Substitutions in a minibinder against TsaB

The target is bacterial TsaB, the tRNA (adenosine(37)-N6)-threonylcarbamoyltransferase complex dimerization subunit type 1.

Target sequence: MTVLGIETSTVTCAVALVKNGDLLAEYRHKQAKIHAEILPGLVDNLMKTADISWSEIDGIGVSAGPGSYTGLRIGMSLAKGLAFAHDLPIVGVPTMESIAYSLRGVYDNIVIVLPSRRGEVYAGVFSTEGEELQVLQEAQAVMIADFSQWAHNFKFLAGPGARVLLESGIENIEFVPQQLWQMGALNVALLAAAKFHKGQADNLDALEPNYVKPFYTTAKI

Starting binder sequence: RRRRFSEEERDRALLRTLRALALEYQERADEIEENHGDDGERDRRLAKASAEFDRKFMRPVKRIFR

Folding the sequences together gives this model.
């Protein structure tokens, strides 16, 4: 099974090809507001340098958020366009799940944090025990002033929102070294492939980035 | 009519179309972010711009690749 992964939920723009669980190639570029300029070229170059035709692709995974508003839309629209053009299944991959996946077997119960609006972060908690990740606490907006109380039962924190929390002076939590959770498209492709192996795919027309309020604030759409 | 473009040419056209529309969308989103509205109105304008971009991109894709 060969899967294309697309990651655009942060300032990193990334694409990857995974074949039978093996990474064939990945491009990553970390720069603010670059997604529109480089993403199409990254896909084209990835296909050419891997010498893979679209007839060899079995599906597309794309980061679904939460994250960068414009980055998510650009990546999702490209993924949907390619999936339609080549009649491929598509899966949206939660951004925090893709980050947590790299940390399996290294850290128990990890808090994943993404940047959000001023004064808050998006945070979720994942169990890293067992074969698959389990959501211990669903992604939600957390005020930075309340974060220590919100996270008091957890020891480890990772993700692009970690800097904001470090600068706030948070205590009693250990920051996972950033080289262990760098944004990329490998995990997006791997997580999508796992869903495709189960016969799961998203409806192309209904698939949207997660722009809405965190799970506990359901009224605004 | 039937094969005016190779499959590779159609893929490149898709990618060029995305780039052009995405650059326009990014500029529009930056303008919305710079406005002095409340968070709710800004979010609504961003969601509208996002949906318009997706439609503008997906319309020609669906026409070409049906």
């Amino acid at each position: 099974m060969t899967v294309l992964g697309i990651e655009t939920s942060t300032v990193t723009c990334a694409v990857a090809l995974v074949k039978n669980g093996d990474l064939l190639a990945e491009y990553r570029h970390k720069q603010a507001k670059i997604h529109a300029e480089i993403l199409p070229g990254l896909v084209d170059n990835l296909m050419k340098t891997a010498d893979i035709s679209w007839s060899e692709i079995d599906g597309i995974g794309v980061s679904a958020g939460p994250g960068s508003y414009t980055g998510l839309r650009i990546g999702m629209s490209l993924a949907k366009g390619l999936a339609f053009a080549h009649d491929l299944p598509i899966v949206g991959v939660p951004t925090m799940e893709s980050i947590a996946y790299s940390l399996r077997g290294v850290y128990d119960n990890i808090v994943i944090v993404l940047p959000s609006r001023r004064g808050e972060v998006y945070a979720g908690v994942f169990s890293t025990e067992g074969e698959e990740l389990q959501v211990l606490q669903e992604a939600q907006a957390v005020m930075i002033a309340d974060f220590s109380q919100w996270a008091h039962n957890f020891k480890f924190l990772a993700g692009p929102g970690a800097r904001v929390l470090l600068e706030s002076g948070i205590e009693n939590i250990e920051f996972v070294p950033q080289q262990l959770w760098q944004m990329g498209a490998l995990n997006v492709a791997l997580l999508a492939a796992a869903k495709f192996h189960k016969g799961q795919a998203d409806n192309l027309d209904a698939l949207e980035p997660n722009y809405v309020k965190p799970f506990y604030t359901t009224a605004k759409i | 009519r039937r094969r005016r473009f190779s499959e590779e040419e159609r893929d490149r056209a898709l990618l060029r179309t995305l780039r052009a529309l995405a650059l326009e969308y990014q500029e529009r989103a930056d303008e919305i972010e710079e406005n002095h509205g409340d968070d709710g109105e800004r979010d609504r304008r961003l969601a509208k711009a996002s949906a318009e971009f997706d439609r503008k991109f997906m319309r020609p894709v669906k026409r070409i690749f049906r």

All structures and binding effects here are model predictions, and experiments might show otherwise.

The first candidate is R19L/K62I. Binder R19 hydrogen-bonds to the backbone of target E37, while K62 rests on target F84 and forms a salt bridge with D205. With both substitutions in place, the binder is predicted to bind far worse than the incumbent, the starting design. The pose shifts, with L19 against target A36 and P40, and I62 against G81, F84 and A85. Nonpolar contact probably fails to replace the lost polar bonds, though neither substitution can be blamed separately.

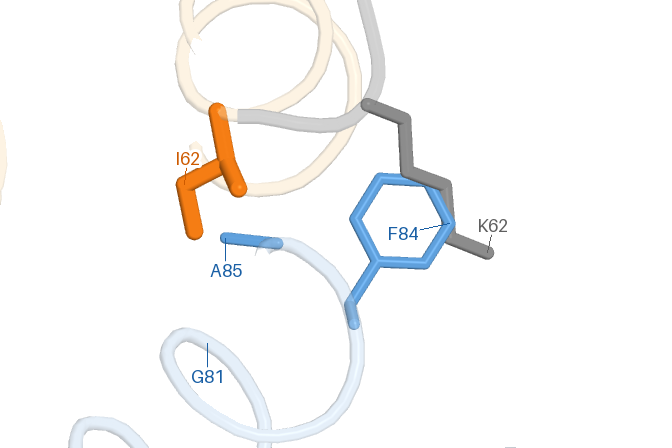
K62I near target G81, F84 and A85, with the old binder laid onto the new pose, the old side chain gray, the new one orange and target residues blue. The close-ups each come from a single predicted structure, whose polar contacts are dashed; the discussion ignores those that don't recur across predictions.

Next is M58W, at a second-helix methionine that lies against target K80 and G81. Binding drops, per the model. W58 keeps K80 and reaches target F84 and L204 but leaves G81. The rigid indole may fit this surface less closely than a flexible methionine.

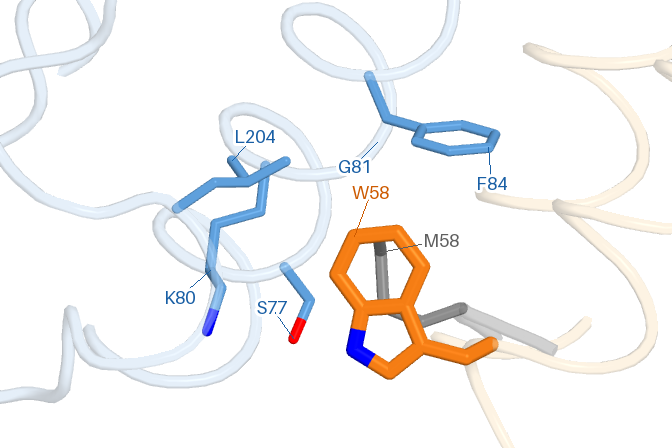
M58W with target S77, K80, G81, F84 and L204.

L46K replaces a second-helix leucine that touches target Y69 and shares a backbone hydrogen bond with it. The candidate is predicted to be on par with the incumbent. K46 loses the hydrogen bond but still lies against Y69, so lysine's aliphatic stem seems an adequate stand-in. The leucine is retained.

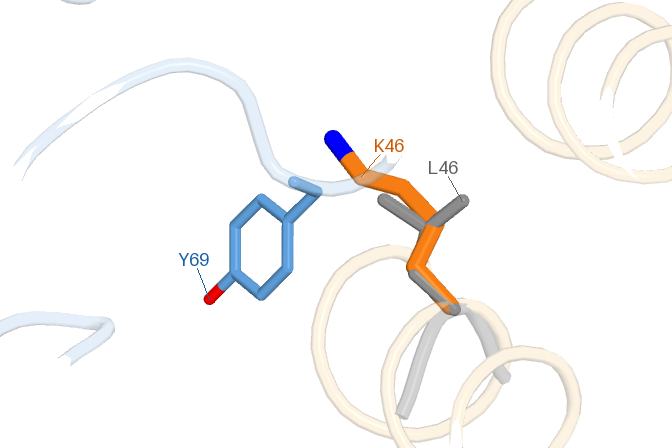
L46K beside target Y69.

F57Y adds a hydroxyl to a binder ring that sits on target S77 and G81. With tyrosine there, the binder is expected to bind far worse. Y57 keeps only S77, and binder F53 loses target I74. A glycine lets a neighboring ring come very close to its helix, and the hydroxyl probably spoils that approach.

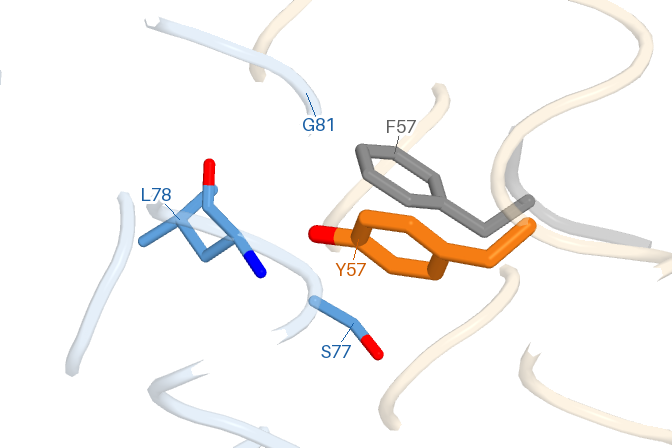
F57Y with target S77, L78 and G81.

F65I changes a phenylalanine near the binder's C-terminus that covers target F84 and A85. Modelled binding falls steeply. I65 holds A85 but not F84, suggesting that a shorter, branched side chain cannot supply what the aromatic ring offers.

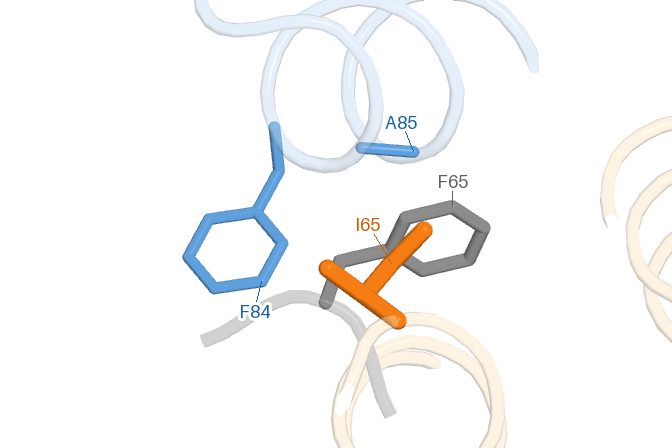
F65I with target F84 and A85.

S50Y replaces a second-helix serine that hydrogen-bonds to target R73 and Y211. The prediction is a looser binder than the incumbent. Y50 leans on R73 without either bond, and binder A47 loses its backbone hydrogen bond to target Y69. The site may have too little room for a ring.

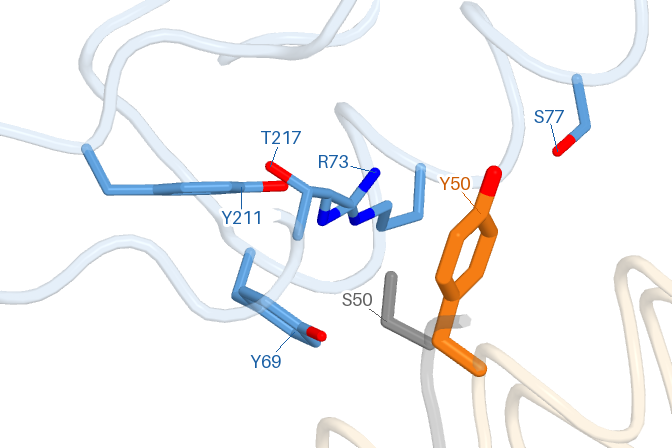
S50Y among target Y69, R73, S77, Y211 and T217.

S50R exchanges the same serine, the partner of target R73 and Y211, for arginine. With this substitution, the binder is predicted to bind far worse. R50 touches both residues but puts a positive charge beside R73, and binder L46 comes off target Y69. Repulsion on top of crowding could explain the larger loss.

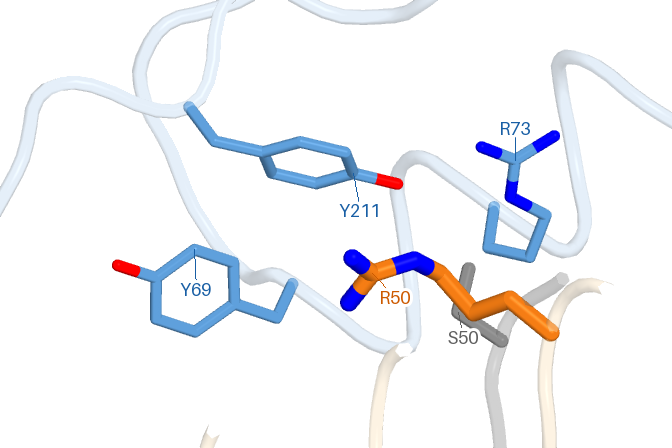
S50R with target Y69, R73 and Y211.

L23E/L46D turns two binder leucines acidic: L23, against target A36 and E37, and L46, against Y69. Binding drops sharply, per the model. No reliable bound arrangement emerges, so there are no new contacts to read. E23 might repel target E37, and aspartate offers Y69 little nonpolar surface, but both explanations are conjecture.

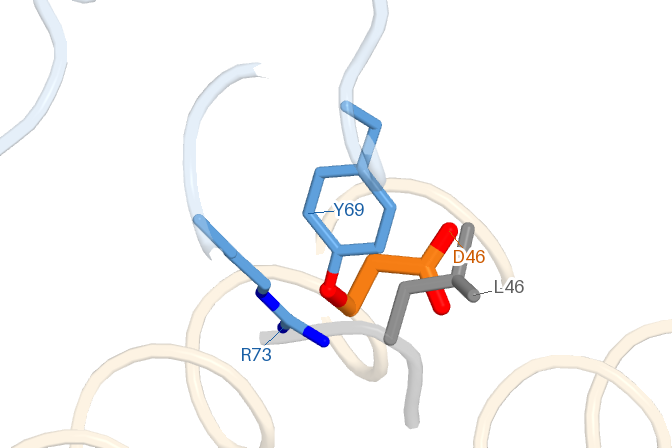
L46D with target Y69 and R73.

A22G removes a first-helix methyl group that meets target A36 and I74. The candidate is expected to roughly match the incumbent and is not kept. G22 only grazes those residues. Binder D11, Q26 and D30 lose their polar links to target H86, T70 and K33, while L14, L18 and R19 gain packing. The changes may offset each other, and those links look individually dispensable.

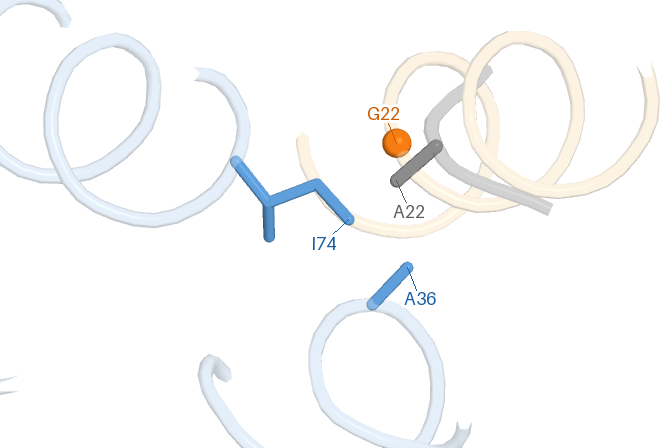
A22G with target A36 and I74.

L15V/F57L shrinks a side chain on each binder helix. L15 sits against target P40 and D44, and F57 against S77 and G81. With the pair in place, the binder is predicted to bind far worse. V15 keeps both partners, whereas L57 loses G81, as tyrosine did. That points toward position 57 without isolating it.

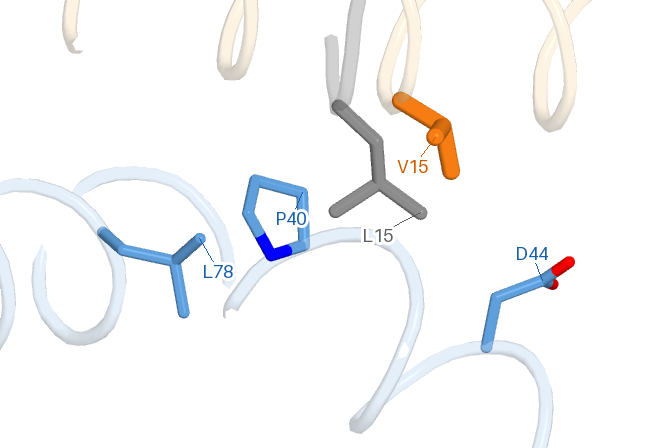
L15V with target P40, D44 and L78.

R66K changes the binder's last residue, which only brushes target F84. Modelled binding holds steady. K66 is equally peripheral and equally positive, which probably explains the indifference. The arginine stays.

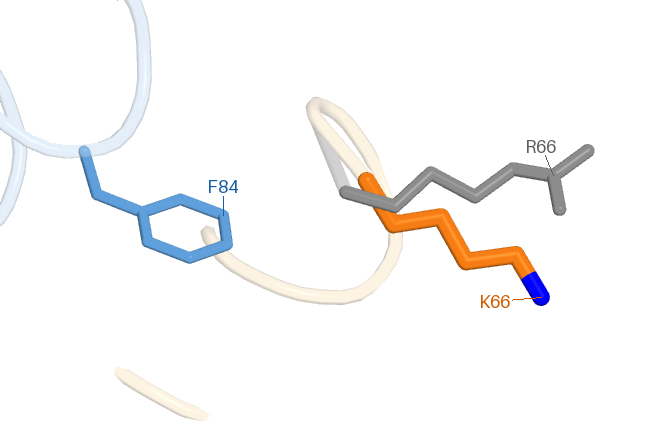
R66K beside target F84.

L15I/F65L alters the binder leucine against target P40 and D44 and the phenylalanine against F84 and A85. The candidate is predicted to be looser than the incumbent. I15 loses D44, while L65 keeps both partners. Beta-branching at 15 or the missing ring at 65 could be responsible, and this pair cannot distinguish them.

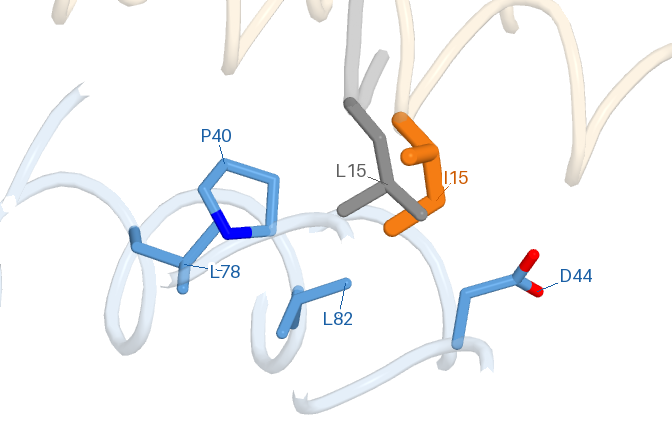
L15I with target P40, D44, L78 and L82.

D54E lengthens a second-helix acid that forms a salt bridge with target R73 and a hydrogen bond with S77, close to the like-charged E208. With glutamate in place, the binder is expected to bind better. E54 keeps those interactions, adds a salt bridge to target K80 and packs along S77 and K80. The extra methylene apparently lets one carboxylate reach both basic residues, even with E208 still nearby. This candidate becomes the incumbent.

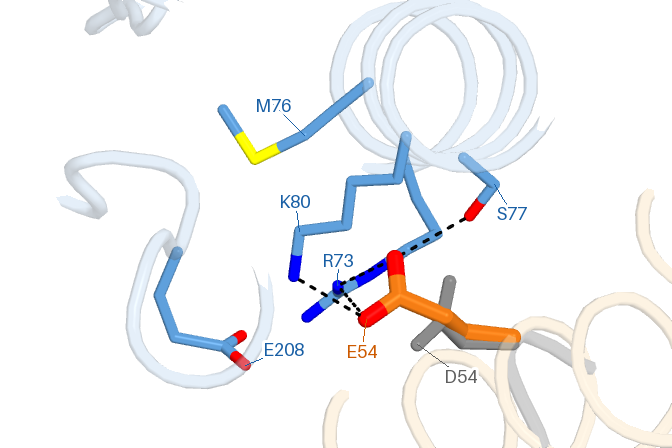
D54E among target R73, M76, S77, K80 and E208.

L46I/S50G is made on the E54 design, where binder L46 touches target Y69 and S50 hydrogen-bonds to R73. Binding rises, per the model. I46 only skims target Y69, T70 and R117, and G50 scarcely meets R73. New packing appears elsewhere: binder L18 on target S77, Q26 on K33 and D43 on Y69. Less bulk may let the helices settle closer, consistent with the poor showing of large residues at 50, although neither substitution earns the credit alone. Both are carried forward.

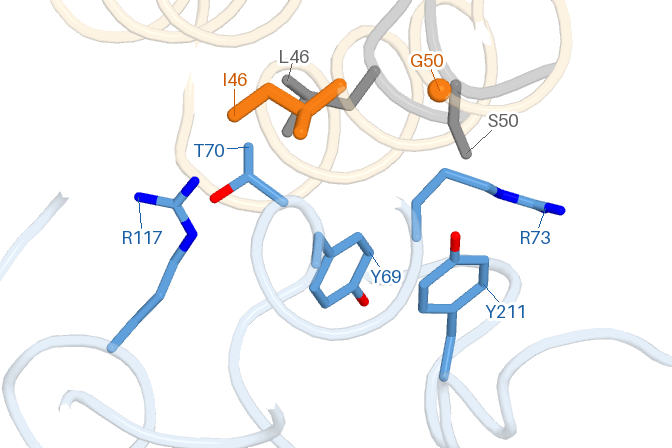
L46I/S50G with target Y69, T70, R73, R117 and Y211.

L15V/F57L returns on this new incumbent, where binder L15 still meets target P40 and D44, and F57 still meets S77 and G81. The prediction is a looser binder. V15 loses D44 and L57 again loses G81, while binder L18 and V61 come away from target S77 and G81 respectively. The smaller pair probably underfills the interface in both backgrounds, and the incumbent stands.

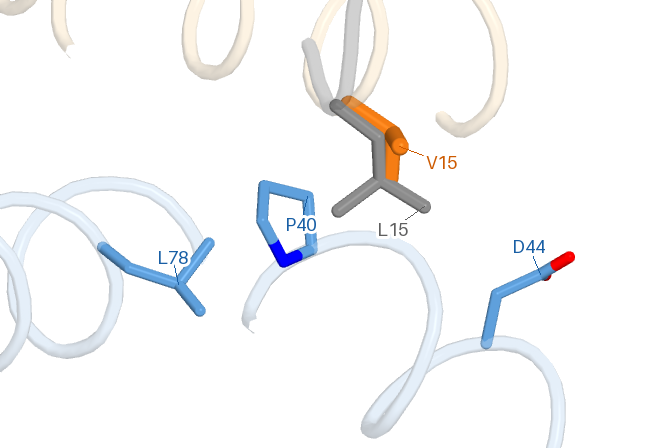
L15V with target P40, D44 and L78.

The best design overall is L46I/S50G/D54E, with a confidently modelled interface and far better predicted binding than the start.

Final binder sequence: RRRRFSEEERDRALLRTLRALALEYQERADEIEENHGDDGERDRRIAKAGAEFERKFMRPVKRIFR

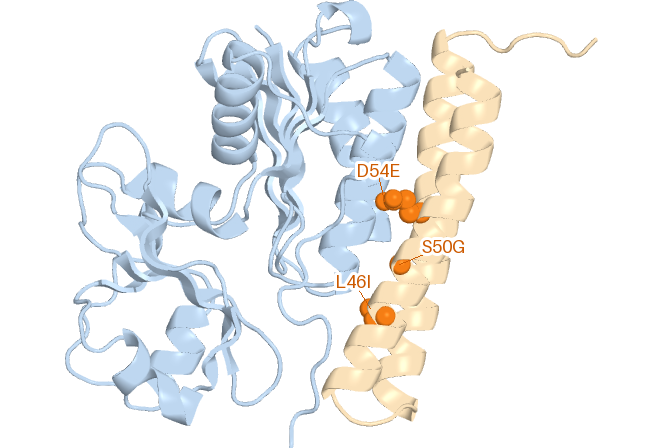
The whole final complex, with the target pale blue, the binder pale orange and side chains that differ from the start as orange spheres.

The predictions favor close nonpolar packing along the target surface from I74 to A85, supplied by binder F53, F57, M58, V61 and F65. Phenylalanine is preferred at 57, over target S77 and G81, and at 65, over F84 and A85, while methionine outperforms tryptophan at 58. On the first helix, binder L14, L15, L18, L23 and Y25 extend the packing to target residues including A36, P40, L78 and L82, though most of these positions are untested alone.

Among polar contacts, the clearest predicted preference is for glutamate at binder 54, long enough to bridge target R73 and K80. The final model also pairs binder R19 with target E37, K62 with D205, D30 with K33, and E33, D39 and D43 with R117. Position 50 does best small, with glycine favored alongside I46, and positions 22 and 66 tolerate the modest changes tried.

The predictions argue against bulk or positive charge at binder 50, a hydroxyl on the ring at 57, and isoleucine at 65. They also disfavor making both 23 and 46 acidic, making both 19 and 62 nonpolar, and pairing a beta-branched residue at 15 with leucine at 57 or 65.